Researcher: A glycine at the end of a helix stands out at this site as the one residue with no side chain. The target is a glycosyltransferase family 2 protein from Bacillales, and the binder is a nanobody.

Target sequence: MKVSVITAVFNGEAYIQEAIDSILGQTYTDLEYIIVNDGSTDKTREILDRIQDPRVKVIHLPENQGAARCMNLAASHATGEWIAVQDADDISLPRRLELQVEHIRKNPKLVLVGSKIDCISGDEGGN

Starting nanobody: EVQLVESGGGVVQPGGSLRLSCVASRIILSLRIMAWYRQTPGNQRDWLATILRSGRTFYADSVKGRFTVSRDNAKNTVYLQMNSLRPEDTALYYCRDGINNYWGQGTLVTVSS

Co-folded model of the target and the binder:
């Protein structure tokens, strides 16, 4: 079960590296990570350009478009069965995705609507 | 290519202590997300501890308060200090580079009276 993690970031130089590290260090490894840089003017671009993990795709916008558009763009590139939202200024605990996938598997109704539109565990967590 | 080498395993009595080391070639461990796992025969690897690039650490409930992960940048080494060891801690212990998903060969810890 592939999970697409999505993050939108604007001027996140103070916190984006730790957010990224917390996703790449997850115990659940079958993931892709799509990060949209919303036209940052600080060192965010440099931080994102240093990522050396093949699971990561970075999309740089030339100017700020707003969080909603960036999240929609990230979701449009998602190829996973489920989408998990990672706020740029938050840290996911190491077992977050493992436990979320376990929960999805235990709830057959979630599997039936497990599409990009139905990202309940990612959108509501605020993690 | 990255190589991770665990060491420090051995035979110890219950209640004893061991310090495991993970040394890397061709990467700088202070720039990595490093984790420790262990495995008993016939089972999947169990996550134990993670150290982020920032130095923030996380532990599985089964080892919290007994195990400590740390990093020595000068020696390019990540450690797992294991205290108050129990027979159920007997396993093959691995370090992992979370970014590239590289694993070491493991070091064996045996806790027996």
């Amino acid at each position: 079960m592939k999970v697409s993690v999505i993050t939108a970031v604007f001027n996140g130089e103070a916190y984006i590296q730790e957010a990224i590290d917390s996703i790449l260090g997850q115990t659940y490894t079958d993931l892709e990570y799509i990060i949209v840089n919303d036209g940052s003017t600080d060192k965010t671009r440099e931080i994102l350009d240093r990522i050396q993990d093949p699971r990561v795709k970075v999309i740089h916008l030339p100017e700020n478009q707003g969080a909603a558009r960036c999240m929609n763009l990230a979701a449009s590139h998602a190829t996973g069965e489920w989408i998990a939202v990672q706020d740029a200024d938050d840290i996911s605990l190491p077992r977050r995705l493992e436990l979320q996938v376990e929960h999805i598997r235990k709830n057959p109704k979630l599997v039936l609507v497990g599409s990009k539109i139905d990202c309940i565990s990612g959108d509501e967590g605020g993690n | 290519e990255v190589q991770l080498v665990e060491s420090g395993g051995g035979v110890v009595q219950p209640g004893g202590s061991l310090r495991l080391s993970c040394v890397a070639s061709r990467i700088i461990l202070s720039l990595r997300i490093m984790a420790w796992y262990r495995q008993t025969p016939g089972n999947q690897r169990d996550w134990l501890a993670t150290i982020l690039r920032s130095g923030r650490t996380f532990y599985a409930d089964s080892v919290k308060g007994r195990f400590t992960v740390s990093r020595d940048n000068a020696k390019n080494t990540v450690y797992l200090q294991m205290n108050s060891l129990r027979p159920e801690d007997t396993a093959l212990y691995y370090c992992r580079d979370g970014i590239n998903n590289y694993w070491g060969q493991g070091t064996l810890v045996t806790v027996s009276s």

Numbering runs sequentially along each chain, with no antibody scheme. How do the two meet?

Modeller: All the structures and binding effects here are predictions, and none should be taken as an experimental result. In the nanobody's CDR1 loop, I33 lies against target D21, L24 and that glycine, G25. In CDR2, R53 forms a salt bridge with target D21, while S54 hydrogen-bonds to target E18 and R56 pairs with its charge. Binder F58 rests on target L93 and P94, and W47, in the nanobody framework, covers target T27, P94 and R95.

Researcher: What does N101H, in the nanobody's CDR3, do?

Modeller: It is computed to be about neutral. The asparagine only grazes target T29, whereas histidine sits against it and hydrogen-bonds to target R55. These added contacts bring no clear predicted gain, for reasons they don't reveal. The starting design remains the template, meaning the best design so far, on which each variant is built.

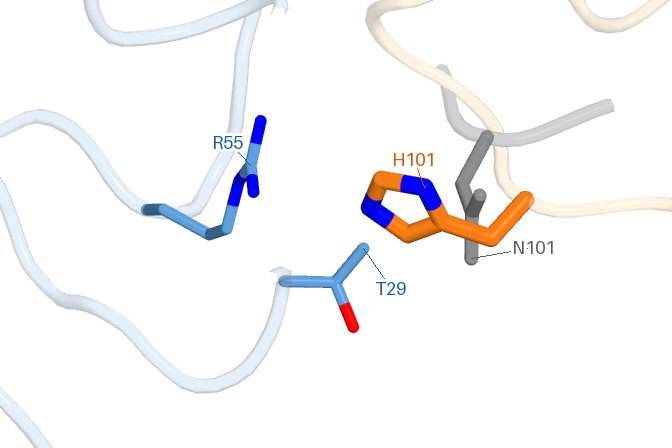
N101H beside target T29 and R55, with the old side chain gray, the new one orange and target residues blue. Throughout, dashed lines are the polar contacts of just the one model drawn; only those that persist from model to model count as bonds in the text.

Researcher: What about T50H, in CDR2?

Modeller: That replacement is computed to be unfavorable. Threonine makes only glancing contact with target P94, and the histidine variant has no dependable pose. The ring may need more room than this position offers, though that is an inference. T50 stays.

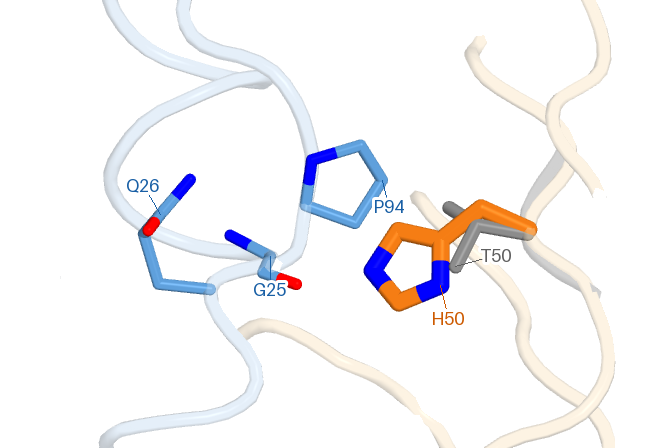
T50H laid onto the template's pose, with target G25, Q26 and P94.

Researcher: And I33Y, in CDR1?

Modeller: Tyrosine there is computed to be unfavorable. Isoleucine fits against the target helix at D21, L24 and G25, where the glycine lets a compact hydrophobic group approach the backbone. The variant can't be placed reliably, but a long aromatic side chain plausibly suits such close quarters poorly. The template keeps I33.

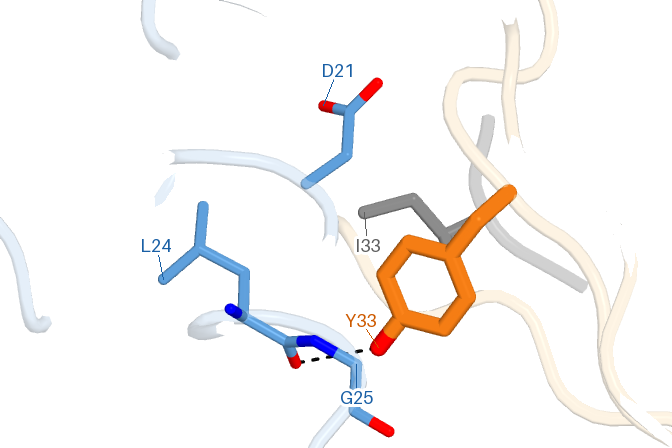
I33Y with target D21, L24 and G25.

Researcher: How does G98M, in CDR3, fare?

Modeller: It is computed to be strongly favorable, and this variant becomes the template. The binder's glycine merely brushes target L24, D53 and R55, while methionine settles onto target G25. A likely explanation is that its flexible, nonpolar side chain covers backbone that the target's glycine leaves exposed, filling space neither partner filled before.

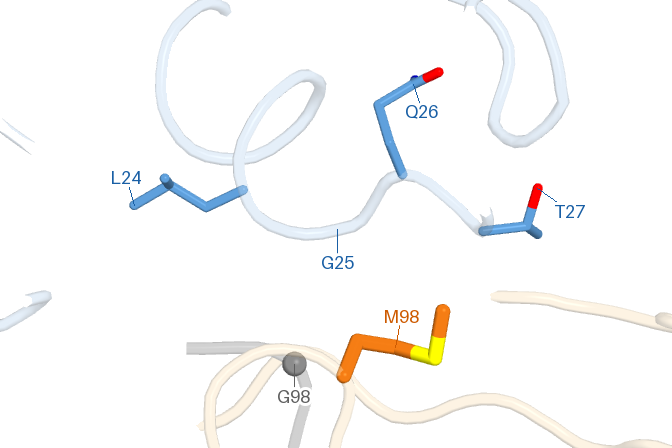
G98M with target L24, G25, Q26 and T27.

Researcher: With M98 in place, what does T50Y do?

Modeller: This variant is computed to be strongly unfavorable. Threonine's light touch on target P94 gives way to a complex whose arrangement is uncertain. As with histidine, I suspect a rigid ring is too bulky here, although there are no trustworthy new contacts to confirm it. The replacement is dropped.

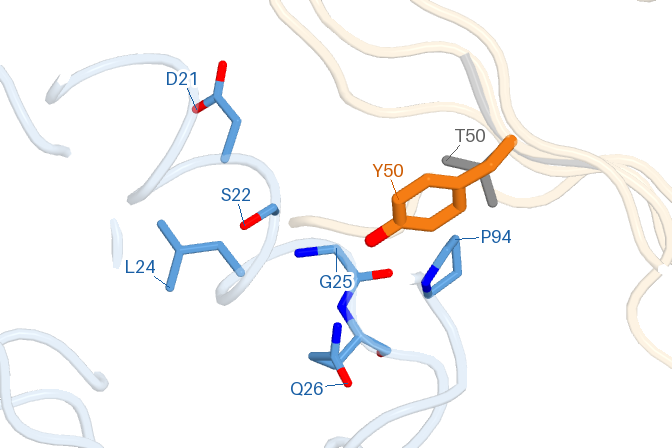
T50Y laid onto the template's pose, with target D21, S22, L24, G25, Q26 and P94.

Researcher: And T50L at the same position?

Modeller: Leucine is also computed to be unfavorable, so threonine stays. Where threonine hardly reaches target P94, leucine presses against both P94 and G25, but binder I33 loses its own contact with G25. The larger side chain seems to gain its place at a neighbor's expense. Crowding would fit histidine, tyrosine and leucine alike.

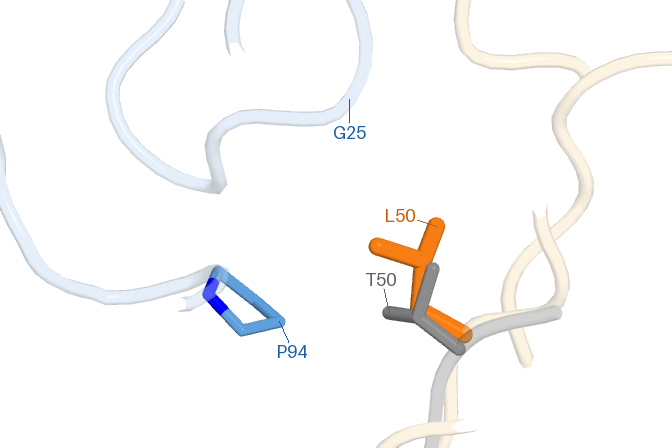
T50L with target G25 and P94.

Researcher: What happens with F58E, in CDR2?

Modeller: The effect is computed to be strongly unfavorable. In the template, phenylalanine lies across target I91, L93 and P94, a nonpolar stretch of loop. With glutamate, no reliable pose emerges. Presumably a carboxylate is costly to pull out of water against that surface and can't replace the ring's packing. F58 is kept.

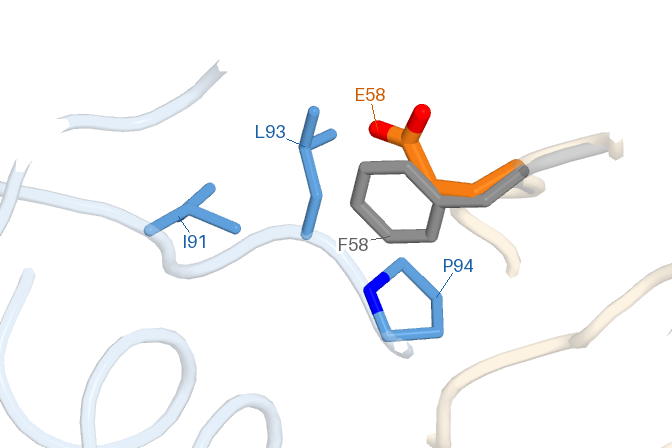
F58E with target I91, L93 and P94.

Researcher: How about F58S?

Modeller: Serine is computed to be unfavorable and isn't adopted. It still meets target P94 but gives up the contacts phenylalanine makes with I91 and L93. A small polar group probably leaves too much of this hydrophobic patch uncovered, even without bringing a charge.

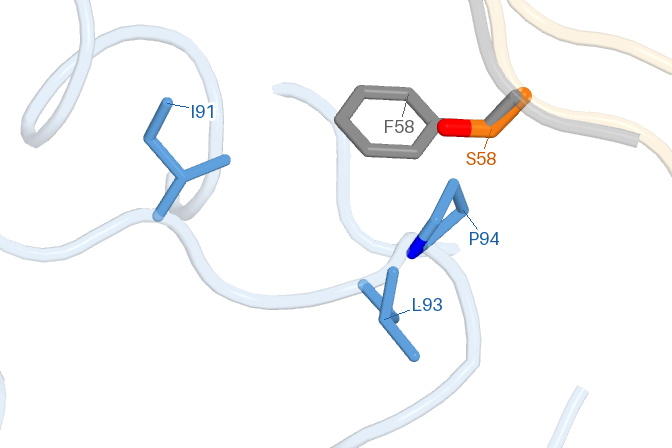
F58S with target I91, L93 and P94.

Researcher: And F58Y?

Modeller: That too is computed to be unfavorable. Tyrosine retains target L93 and P94 but loses I91. It differs only by a hydroxyl, which may shift the ring to find room or water. Taken together, these variants suggest that the patch prefers a large, wholly nonpolar side chain, and phenylalanine remains.

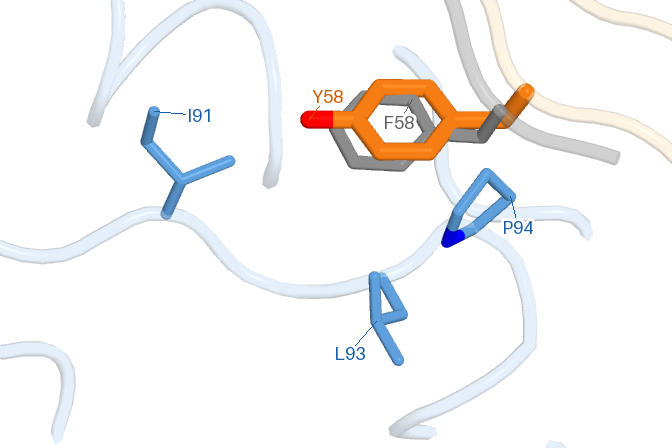
F58Y with target I91, L93 and P94.

Researcher: What does R56S, also in CDR2, do?

Modeller: It is computed to be unfavorable. Arginine lies along target E18 and I91 and forms a salt bridge with E18. Serine hydrogen-bonds to that glutamate but loses the packing and the charge pairing. A short neutral donor apparently can't stand in for a long cationic side chain, so R56 stays.

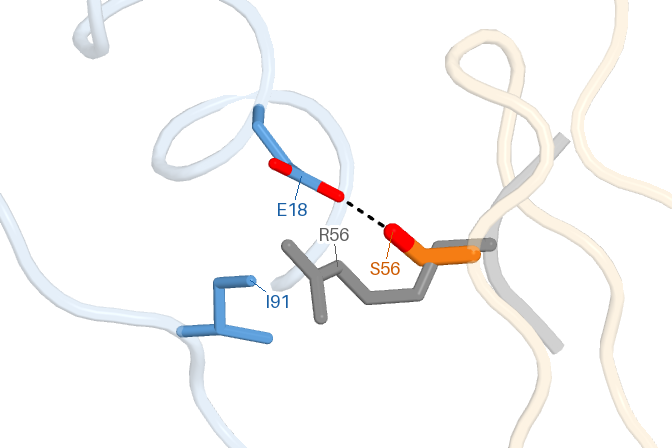
R56S with target E18 and I91.

Researcher: Back in CDR1, how does I33F fare?

Modeller: Phenylalanine there is computed to be strongly unfavorable. Isoleucine's fit against target D21, L24 and G25 is exchanged for a pose too uncertain to interpret. Since tyrosine also sets the design back, the ring's bulk is a likelier cause than tyrosine's hydroxyl. The template is unchanged.

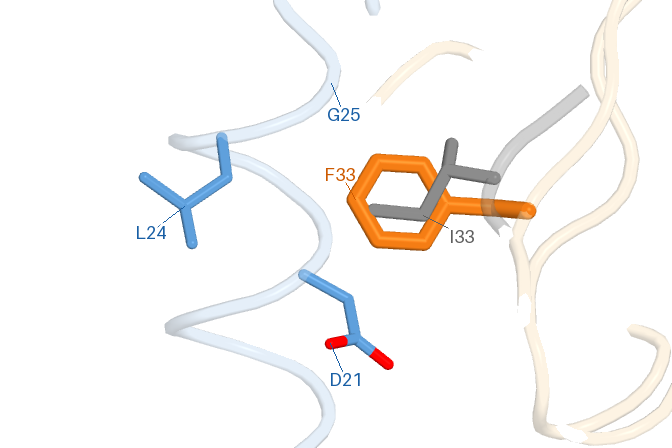
I33F with target D21, L24 and G25.

Researcher: What about R96Y, at the base of CDR3?

Modeller: This replacement is computed to be strongly unfavorable, and R96 is retained. Arginine only skims target T27 and T29, and the tyrosine variant can't be positioned with confidence. Such faint contacts don't explain so large an effect. The arginine might support the shape of CDR3, or the ring might not fit.

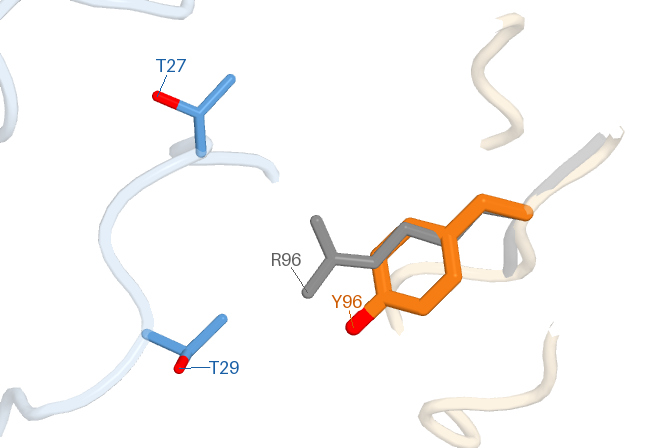
R96Y laid onto the template's pose, with target T27 and T29.

Researcher: And I28P, in CDR1?

Modeller: Proline is computed to be favorable, and it joins M98 in the template. Neither the old residue nor the new one keeps a lasting contact with the target, so the interface offers no direct explanation. Proline restricts the backbone and could steady CDR1 in a useful shape, but that is conjecture.

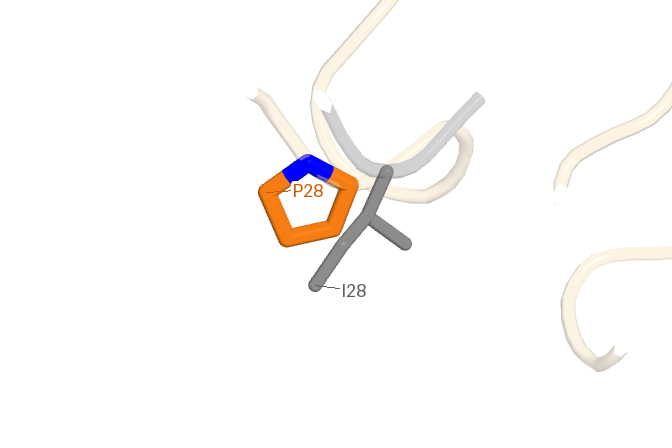
I28P, with no target residue near enough to be drawn.

Researcher: What does I99M, in CDR3, do?

Modeller: It is computed to be favorable, so the template now carries P28, M98 and M99. Isoleucine rests against target D53, whereas methionine lightly touches target L24, Q52, D53 and R55. An unbranched chain may adapt more easily beside these mostly polar residues, though contacts this light don't establish the cause.

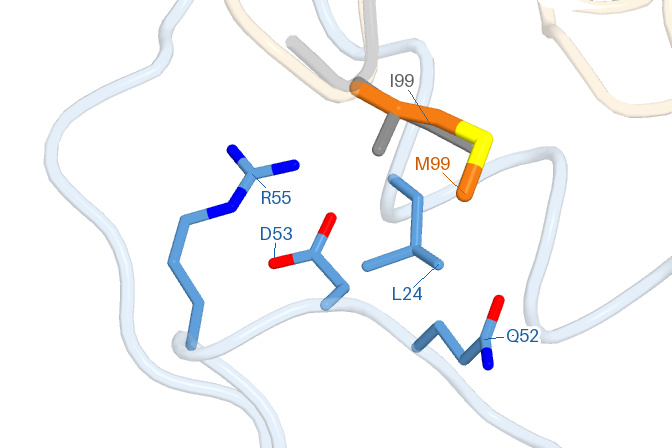
I99M with target L24, Q52, D53 and R55.

Researcher: How about S54N, in CDR2?

Modeller: The variant is computed to be roughly equivalent to the template, which keeps S54. Serine both hydrogen-bonds to target E18 and nestles against it, while asparagine preserves only the hydrogen bond. That bond may be what matters here, and either small polar residue can supply it.

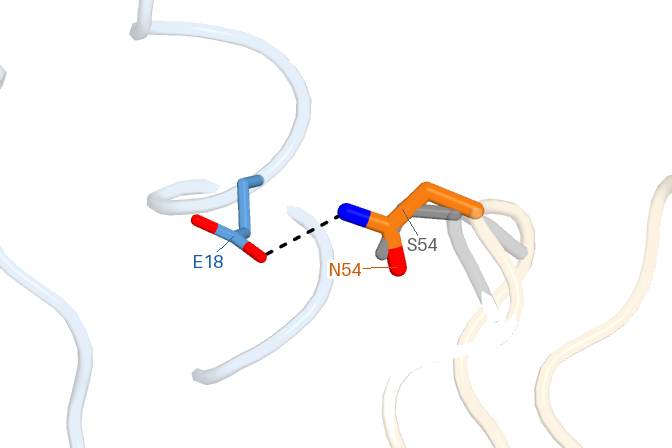
S54N with target E18.

Researcher: And its neighbor, R53Y?

Modeller: That is computed to be strongly unfavorable, so R53 stays. Tyrosine lies against target D21 but can't reproduce arginine's salt bridge to it, and binder R56 also stops packing against target E18. The likely cost is the lost charge pair together with a disturbance along the acidic face of the helix.

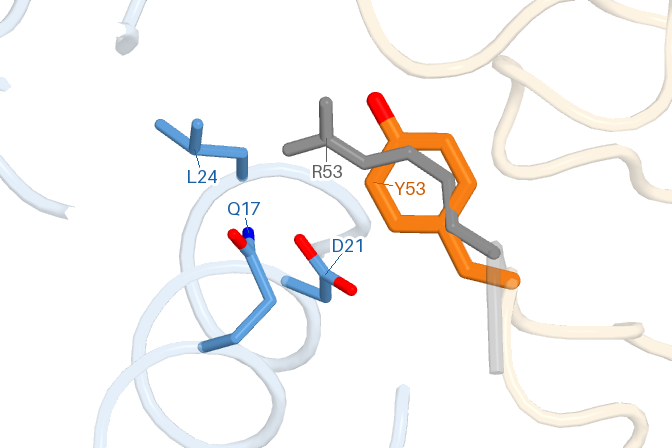
R53Y with target Q17, D21 and L24.

Researcher: Which design comes out best overall?

Modeller: The one carrying I28P, G98M and I99M. Relative to the start it is computed to be strongly favorable, and its interface is predicted with confidence.

Final nanobody: EVQLVESGGGVVQPGGSLRLSCVASRIPLSLRIMAWYRQTPGNQRDWLATILRSGRTFYADSVKGRFTVSRDNAKNTVYLQMNSLRPEDTALYYCRDMMNNYWGQGTLVTVSS

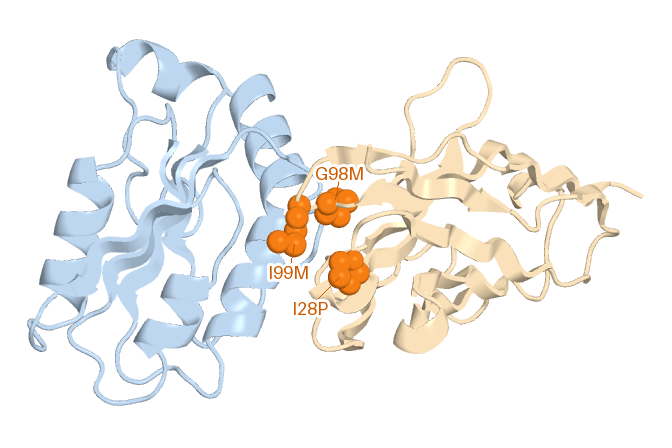
The whole final complex, with the target pale blue, the binder pale orange and the side chains from I28P, G98M and I99M as orange spheres.

Researcher: So what does this target want from a binder?

Modeller: The predictions favor positive charge facing the acidic helix, with binder R53 paired to target D21 and binder R56 to target E18. A small hydrogen-bonding residue, serine or asparagine, suits position 54 between them.

They also favor nonpolar side chains of matching shape. Around target G25, that means compact I33 and flexible M98, the largest predicted gain, which in the final design also reaches target T27. Over target I91, L93 and P94, it means phenylalanine at 58. Binder W47 meets target T27, P94 and R95, and binder L52 meets target D21, though no variant tests either. Proline at 28 and methionine at 99 help for less evident reasons.

The predictions argue against aromatic rings at binder position 33, larger residues at 50, polar groups at 58, removing the arginines at 53 or 56, and tyrosine at 96. Extra contacts alone don't promise better predicted binding, particularly when a neighbor loses its own.